Substitutions in a minibinder against a DUF523 domain-containing protein

The binder covers a surface near the C-terminus of a DUF523 domain-containing protein from Sporomusaceae, made up of one face of a helix, a neighbouring strand and the loops around them. It is a helical minibinder of 70 residues. All structures and binding effects described here come from computer modelling, not from measurement.

Target sequence: MQRKNKLALVSHCVLNQNSVVSPLARAGGAFHSLITVLSEWSLGIYQLPCPELIHAGMKRKPQTYEDYNTPEYDAVCREAAQRVLRDLDGFRAVGCTVSLLLGIRGSPTCSLTGVTGHLFRTLMPELQHRYPDIVMLDIPEDYIEGDCHQFHTMLRNVLRSGNY

Starting binder sequence: NDEEFDAMLDFLEQFAEKAKEAGITTKKIANFLEKGYQLAKKVDPEAFAKELENDPEFIEMRSIIEEKLQ

This is the structural model for those sequences.
Amino acid sequence: MQRKNKLALVSHCVLNQNSVVSPLARAGGAFHSLITVLSEWSLGIYQLPCPELIHAGMKRKPQTYEDYNTPEYDAVCREAAQRVLRDLDGFRAVGCTVSLLLGIRGSPTCSLTGVTGHLFRTLMPELQHRYPDIVMLDIPEDYIEGDCHQFHTMLRNVLRSGNY
Amino acid sequence: NDEEFDAMLDFLEQFAEKAKEAGITTKKIANFLEKGYQLAKKVDPEAFAKELENDPEFIEMRSIIEEKLQ
Repeated sequence: MQRKNKLALVSHCVLNQNSVVSPLARAGGAFHSLITVLSEWSLGIYQLPCPELIHAGMKRKPQTYEDYNTPEYDAVCREAAQRVLRDLDGFRAVGCTVSLLLGIRGSPTCSLTGVTGHLFRTLMPELQHRYPDIVMLDIPEDYIEGDCHQFHTMLRNVLRSGNY
Repeated sequence: NDEEFDAMLDFLEQFAEKAKEAGITTKKIANFLEKGYQLAKKVDPEAFAKELENDPEFIEMRSIIEEKLQ
């Protein structure tokens, strides 16, 4: 078996819903059905850091985009983004490409649509520069493990339409 | 109803396949599908058709498909 050298970047909570403020969790652990879909195309999964967890910890309250709009949080997001980019440059040096980024629609930190989340204000332009063909999609607000078929159908159509 | 929803999804899938055959990029196809699935969730075929027919990206993609695939 040889590596396919293809990465999907996912927001931290995709692989660990324990990182989400407790009432807002949408799975008991990971979005395991989403992991299965990505695995069907042999995509390696890179878990992004969670700046909310780094900055505010496990006992944090839900906060808005505006609540996080501070120099302190921006610095946490920039540092997290730089670490991701260093890791990706290492993969790129051996022929790995980044084909997909999955964000979280409505997240103050990880939304790709609407108001760009704080992590992606730094990370998204750098990814677009390095990987101009990268596909960027948000996991929708109504995605819950066990009630996620529509998103998976759409995602499979995207993956089928590309060279994954 | 479920039949109307399934018809909208079938359209999106068939259109995406034609777009791929016509050489349209995966990035553009993904943007189209993300938008189309959000519209289909409203389960309103008249609004679905109207929104797509007025979407500049859909209009462009349809033109490319017609030129390339007849």

At the start, the binder's second helix makes most of the contacts, from Thr26 to Lys41, while its first helix adds Phe5, Glu13 and Lys20. Substitutions are always in the binder, and residues numbered above 70 belong to the target. Each mutant is built from and compared with the working design, meaning the best sequence so far.

Lys27Leu is predicted to weaken binding greatly. Lys27, early in the second helix, donates a hydrogen bond to the backbone of target Pro132. Leucine has no side-chain donor, so losing that bond is a plausible cause, although the mutant cannot be placed reliably on the target. The starting sequence remains the working design.

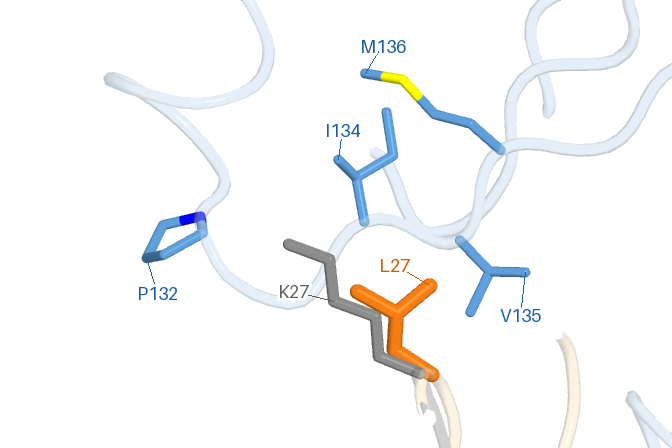
Lys27Leu is overlaid on the earlier design's pose near target Pro132, Ile134 and Val135, with the old side chain gray, the new one orange and target residues blue. Each close-up shows one of several predicted models, with close polar atoms joined by dashes; the text goes by what most predictions agree on, which may be fewer bonds.

For Glu34Tyr + Lys35Arg, the prediction is weaker binding. In the second helix, Glu34 rests against target Leu137 and hydrogen-bonds to the backbone of Asp138, whereas Lys35 has no lasting contact. The mutant's binding geometry is uncertain, and with both substitutions arriving together, neither can be singled out. The pair is dropped.

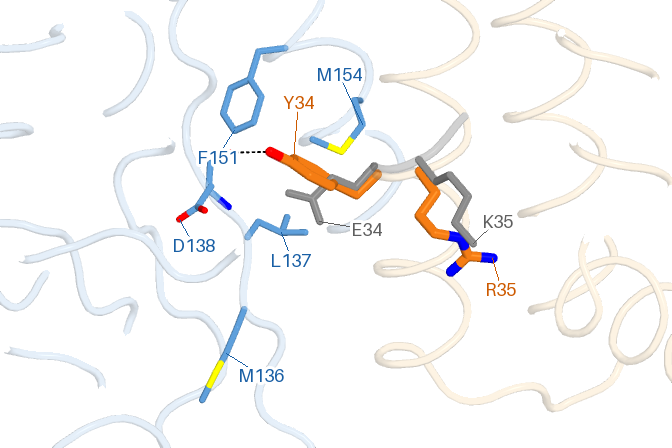
Glu34Tyr + Lys35Arg is shown with target Leu137, Asp138, Phe151 and Met154.

Lys27Trp is predicted to weaken binding sharply. No dependable bound structure emerges, but the rigid indole is probably a poor stand-in for a flexible amine reaching toward the backbone of target Pro132. Aliphatic and aromatic replacements have now both fared badly, suggesting that lysine's reach and polar tip matter here. Lys27 stays.

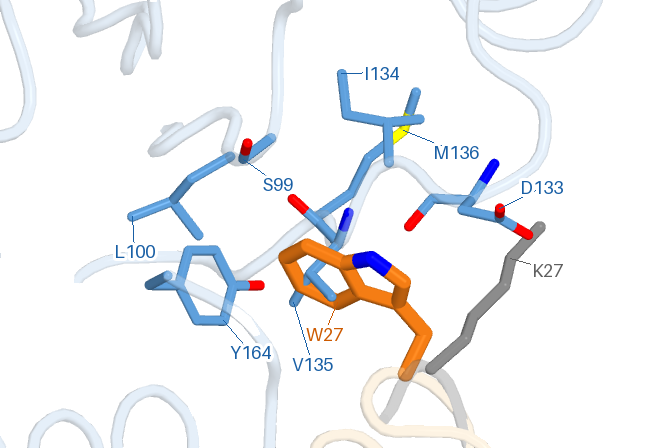
Lys27Trp is overlaid on the earlier design's pose among target Asp133, Ile134, Val135 and Tyr164.

Predicted binding weakens with Tyr37Phe, which is set aside. Tyr37, in the second helix, lies against target Thr153 and Met154 and hydrogen-bonds to Asn157. Phenylalanine keeps the ring and removes only the hydroxyl, so that polar group appears useful, though the mutant's placement is too uncertain to show what happens without it.

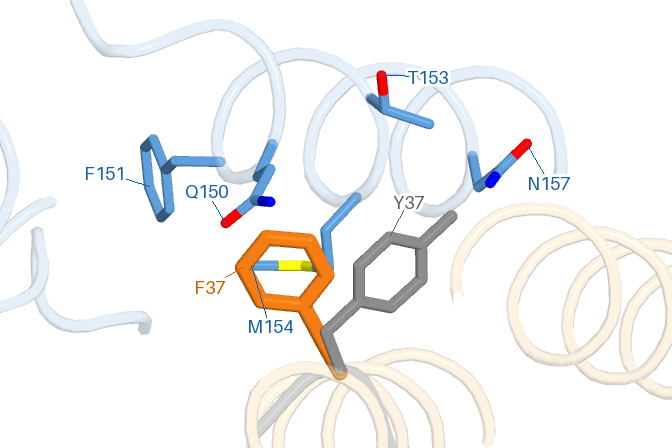
Tyr37Phe is shown beside target Thr153, Met154 and Asn157.

Gln38Glu + Glu51Ala is predicted to strengthen binding greatly. Gln38, in the second helix, only grazes target Pro140, while the new glutamate lies against Arg105, whose positive charge should suit it. Position 51, in the third helix, has no consistent target contact before or after. Elsewhere, binder Leu33, Tyr37 and Lys41 lose some packing, and Glu34 comes close to the similarly charged target Asp138. The Arg105 contact is an appealing explanation, but its effect cannot be separated from an indirect one of Ala51. Both substitutions enter the working design.

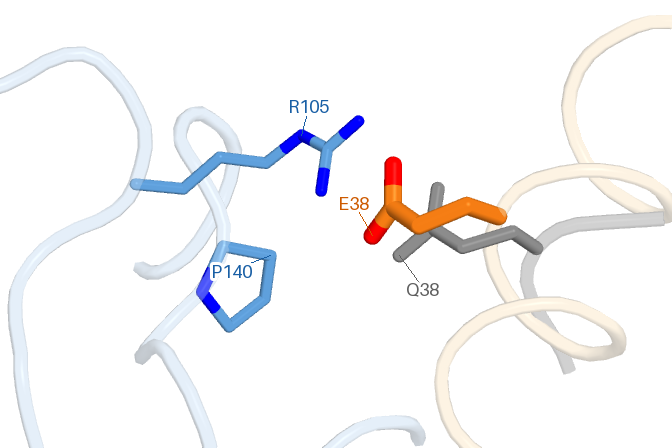
Gln38Glu is shown with target Arg105 and Pro140.

With Asp2Lys, binding is predicted to weaken severely, so aspartate is retained. Neither residue makes a persistent target contact from this spot at the start of the first helix, and the contacts do not explain the result. One possibility is that a positive charge is less welcome at the helix's N-terminal end, where acidic residues are generally stabilizing.

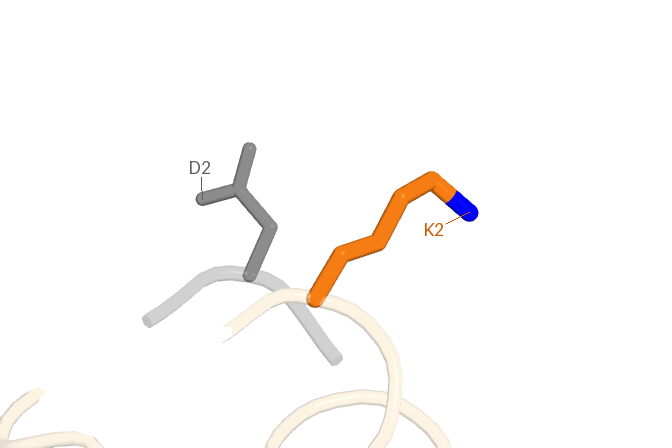
Asp2Lys is shown with no target residue near enough to be drawn.

Phe5Met + Glu34Tyr is predicted to strengthen binding. Met5 lies against target Gln150, as phenylalanine did. Tyr34 keeps the Leu137 contact and the hydrogen bond to the Asp138 backbone, adds packing against Asp138 and Met154, and removes a close pairing of negative charges. Binder Leu9 now reaches target Gln150 and Thr153, and Leu33 trades Met154 for Val158, although Thr26 and Tyr37 lose hydrogen bonds. Better packing may outweigh those losses, but the credit belongs to the pair. Tyr34 was earlier part of a losing mutant, so its partner substitution or the surrounding sequence seems to matter. This becomes the working design.

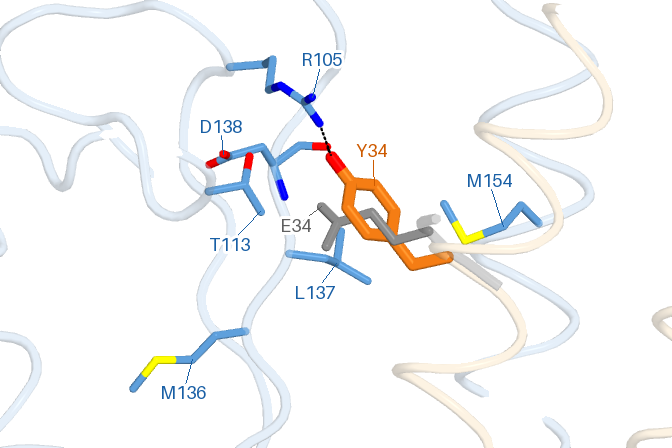
Glu34Tyr is shown with target Leu137, Asp138 and Met154.

Much weaker binding is predicted for Ala30Ser + Leu33Tyr, and neither is kept. These second-helix positions face a largely hydrophobic patch, with Ala30 against target Val135 and Val158, and Leu33 against Asn157 and Val158. Serine would bring a hydroxyl among the valines, and tyrosine may be too bulky for leucine's space. Either could spoil the fit, but there is no reliable model of this complex to tell them apart.

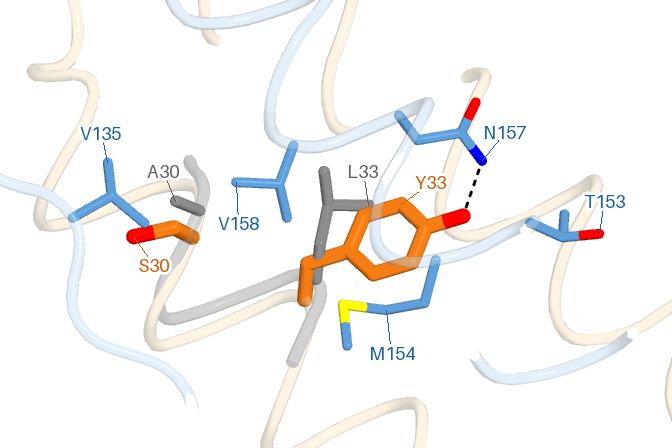
Ala30Ser + Leu33Tyr is shown with target Val135, Met154, Asn157 and Val158.

Met5Phe + Tyr34Gln is predicted to weaken binding by a wide margin. Gln34 preserves the contact with target Leu137 and the bond to the Asp138 backbone, but lacks the ring's packing against Asp138 and Met154. Phe5 still meets Gln150, yet binder Leu9 loses Gln150 and Thr153. Some contacts return, including the bond from Tyr37 to target Asn157, evidently without compensating. The damage could arise in either helix, and the working design keeps Met5 and Tyr34.

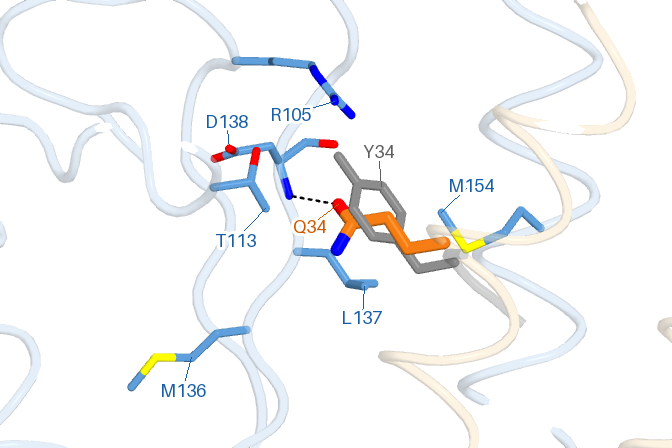
Tyr34Gln is shown near target Leu137, Asp138 and Met154.

Lys41Arg leaves predicted binding about the same. From the far end of the second helix, either side chain forms a salt bridge with target Asp142. Arg41 and binder Lys42 also come near the positive target Arg105, while Lys27 gains a contact with Asp133. Preserving the salt bridge probably explains why the exchange is tolerated. With no clear gain, lysine stays.

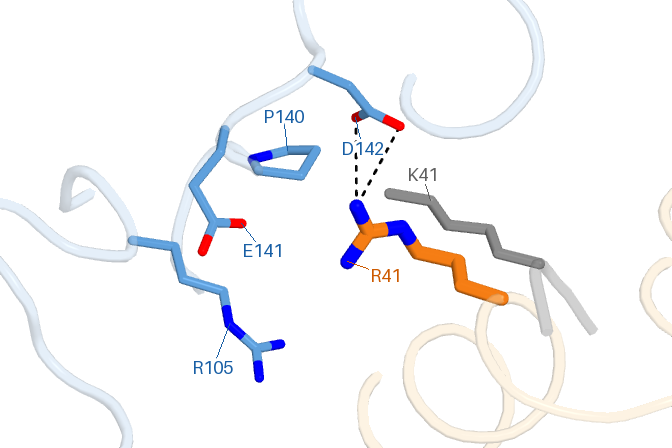
Lys41Arg is shown with target Arg105, Pro140 and Asp142.

Glu13Gln is predicted to make little difference to binding. Glu13, in the first helix, touches target Asn157 and forms a salt bridge with Arg160 in the working design. Glutamine keeps only the Asn157 contact. The bridge therefore seems to contribute little, as often happens when water competes for surface charges. The working design is unchanged.

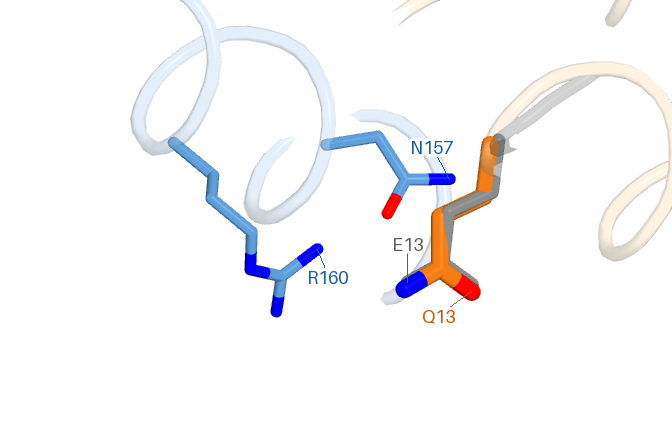
Glu13Gln is shown beside target Asn157 and Arg160.

Lys41Asn is predicted to weaken binding and is not adopted. The short, neutral asparagine gives up the salt bridge to target Asp142 and merely brushes Gln150. Binder Met5 and Leu9 also lose their packing against the target helix, although Leu33 and Tyr37 gain contacts. Taken with the tolerance of arginine, this suggests that position 41 needs a long, positive side chain.

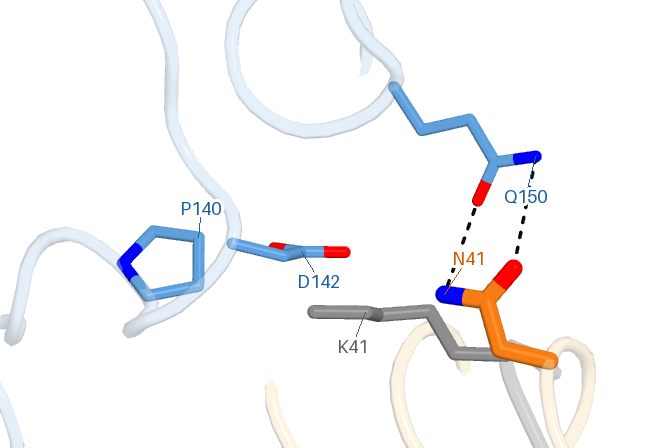
Lys41Asn is shown with target Pro140, Asp142 and Gln150.

Modelled binding is essentially unchanged by Glu13Ser + Arg62Lys. Serine replaces glutamate's packing against target Asn157 with a hydrogen bond and forgoes the Arg160 salt bridge. Position 62, in the fourth helix, makes no sustained contact with either side chain. The bridge again looks dispensable, but neither substitution is carried forward.

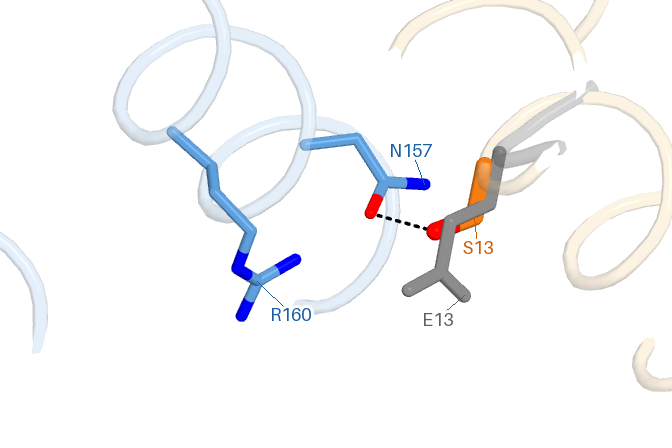
Glu13Ser is shown next to target Asn157 and Arg160.

Glu13Gly is predicted to strengthen binding. Glycine loses the salt bridge to target Arg160 and scarcely meets Asn157, so the new contacts lie elsewhere along the first helix. Binder Asp6 hydrogen-bonds to target His149 and Gln150, and the backbone of Leu9 bonds to Asn157, while Tyr34 loses its packing against Asp138. Removing the charge is unlikely to be the whole reason, since glutamine and serine do that too. More plausibly, having no side chain lets the helix settle against the target, repaying glycine's usual cost in helix stability. Gly13 joins the working design.

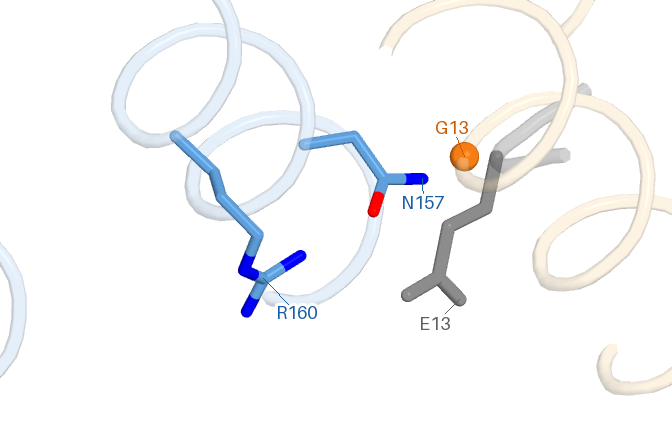
Glu13Gly is shown with target Asn157 and Arg160.

Gly13Glu + Thr25Ser weakens predicted binding. Glutamate recovers its contact with target Asn157 and its bridge to Arg160, but the Leu9 backbone bond to Asn157 disappears, as does a bond from binder Lys20 to the backbone of target Gly162. Position 25, in a loop, has no regular contact either way. The result fits a preference for glycine at position 13, though Ser25 may contribute. Both changes are discarded.

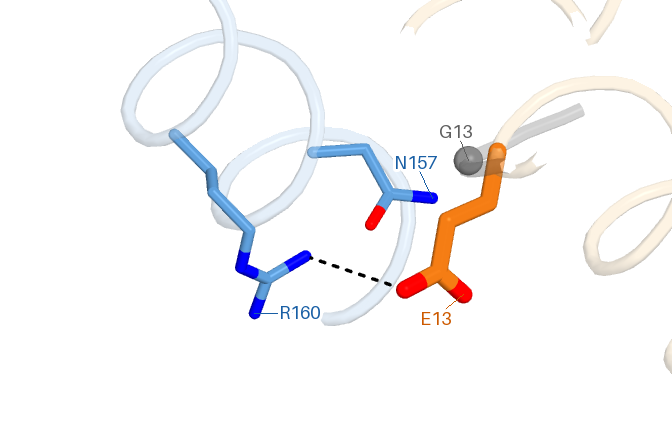
Gly13Glu is shown near target Asn157 and Arg160.

Leu9Ile + Tyr34Glu is predicted neither to strengthen nor to weaken binding appreciably. Ile9, in the first helix, keeps target Thr153 but loses Gln150 and the backbone bond to Asn157. Glu34 retains Leu137 and the bond to the Asp138 backbone, loses Met154, and brings its charge near that of Asp138. Binder Leu33 picks up Met154, which may partly compensate. The aromatic ring at position 34 thus appears optional in this setting. The working design stands.

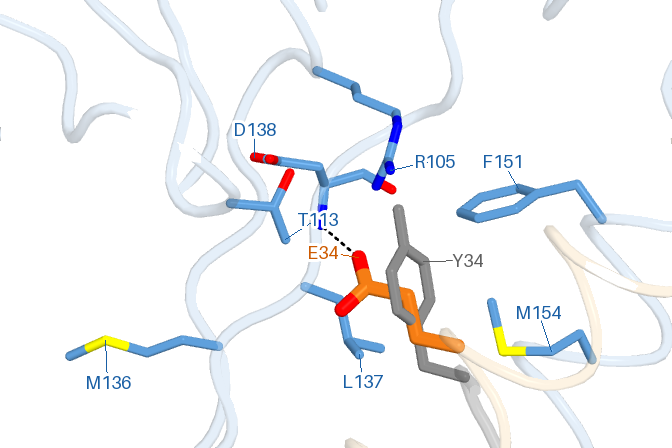
Tyr34Glu is shown with target Arg105, Leu137, Asp138 and Met154.

With Leu9Ile + Glu38Ile, predicted binding holds roughly level. Here Ile9 touches both target Gln150 and Thr153, again without the backbone bond to Asn157. Glu38 forms a salt bridge with target Arg105 in the working design, whereas Ile38 makes no lasting contact, and binder Tyr34 regains packing against Asp138. Losing the bridge at so little apparent cost cautions against crediting Glu38 alone for the earlier large gain. Neither substitution is taken up.

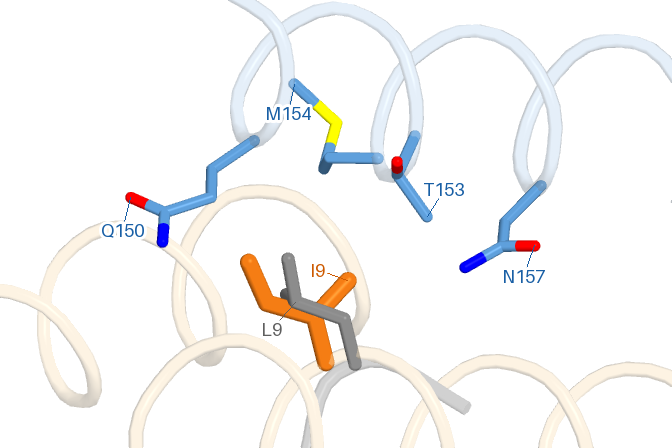
Leu9Ile is shown with target Gln150, Thr153 and Asn157.

Asp2Val + Lys41Ile is predicted to weaken binding. In the working design, Asp2 now hydrogen-bonds to target Gln150 through both backbone and side chain, and valine keeps neither interaction. Ile41 rests against Gln150 but cannot pair with Asp142. The hydrogen bonds made by binder Asp6 and the Leu9 backbone vanish too. Each position has suffered from a single substitution before, so both may contribute, and the pair is rejected.

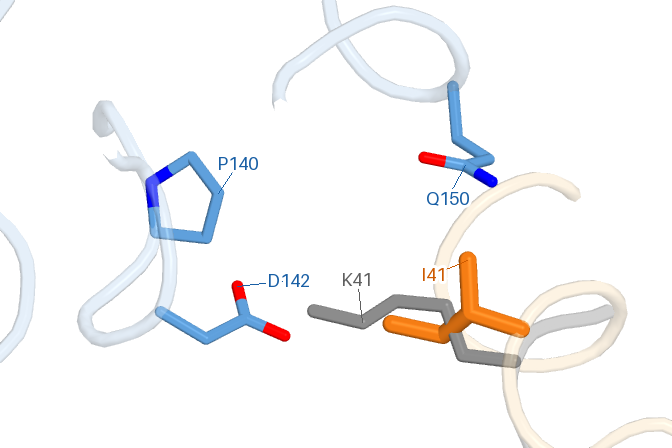
Lys41Ile is shown beside target Pro140, Asp142 and Gln150.

The best design overall carries Phe5Met + Glu13Gly + Glu34Tyr + Gln38Glu + Glu51Ala. It is predicted to bind far more strongly than the starting sequence, and its interface is modelled with confidence.

Final binder sequence: NDEEMDAMLDFLGQFAEKAKEAGITTKKIANFLYKGYELAKKVDPEAFAKALENDPEFIEMRSIIEEKLQ

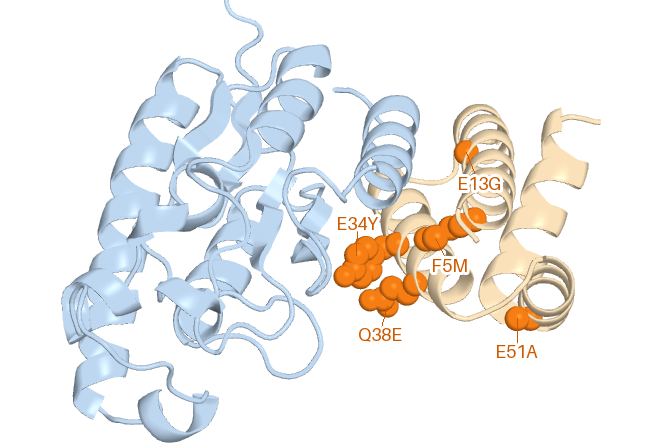
The whole final complex is shown with the target pale blue, the binder pale orange and the side chains that differ from the start as orange spheres.

Against this target, the predictions favor a second helix with a closely fitting nonpolar middle and long, positive side chains toward its ends. Binder Lys27 reaches the backbone of target Pro132, and lysine or arginine at position 41 pairs with Asp142. Between them, Ala30 and Leu33 cover the patch around target Val135 and Val158, and position 37 prefers tyrosine to phenylalanine, at least in the starting sequence. Position 34 bonds to the Asp138 backbone and accepts tyrosine or, in some settings, glutamate. Glu38 and Ala51 are favored as a pair, although the bridge to target Arg105 does not appear essential.

On the first helix, the predictions favor glycine at position 13, in an arrangement where Asp2 and Asp6 supply hydrogen bonds around target Gln150, and Met5 and an aliphatic residue at position 9 lie against the target helix. They argue against hydrophobic replacements for Lys27, an uncharged side chain at position 41, lysine at position 2, and the combination of added polarity and bulk at positions 30 and 33.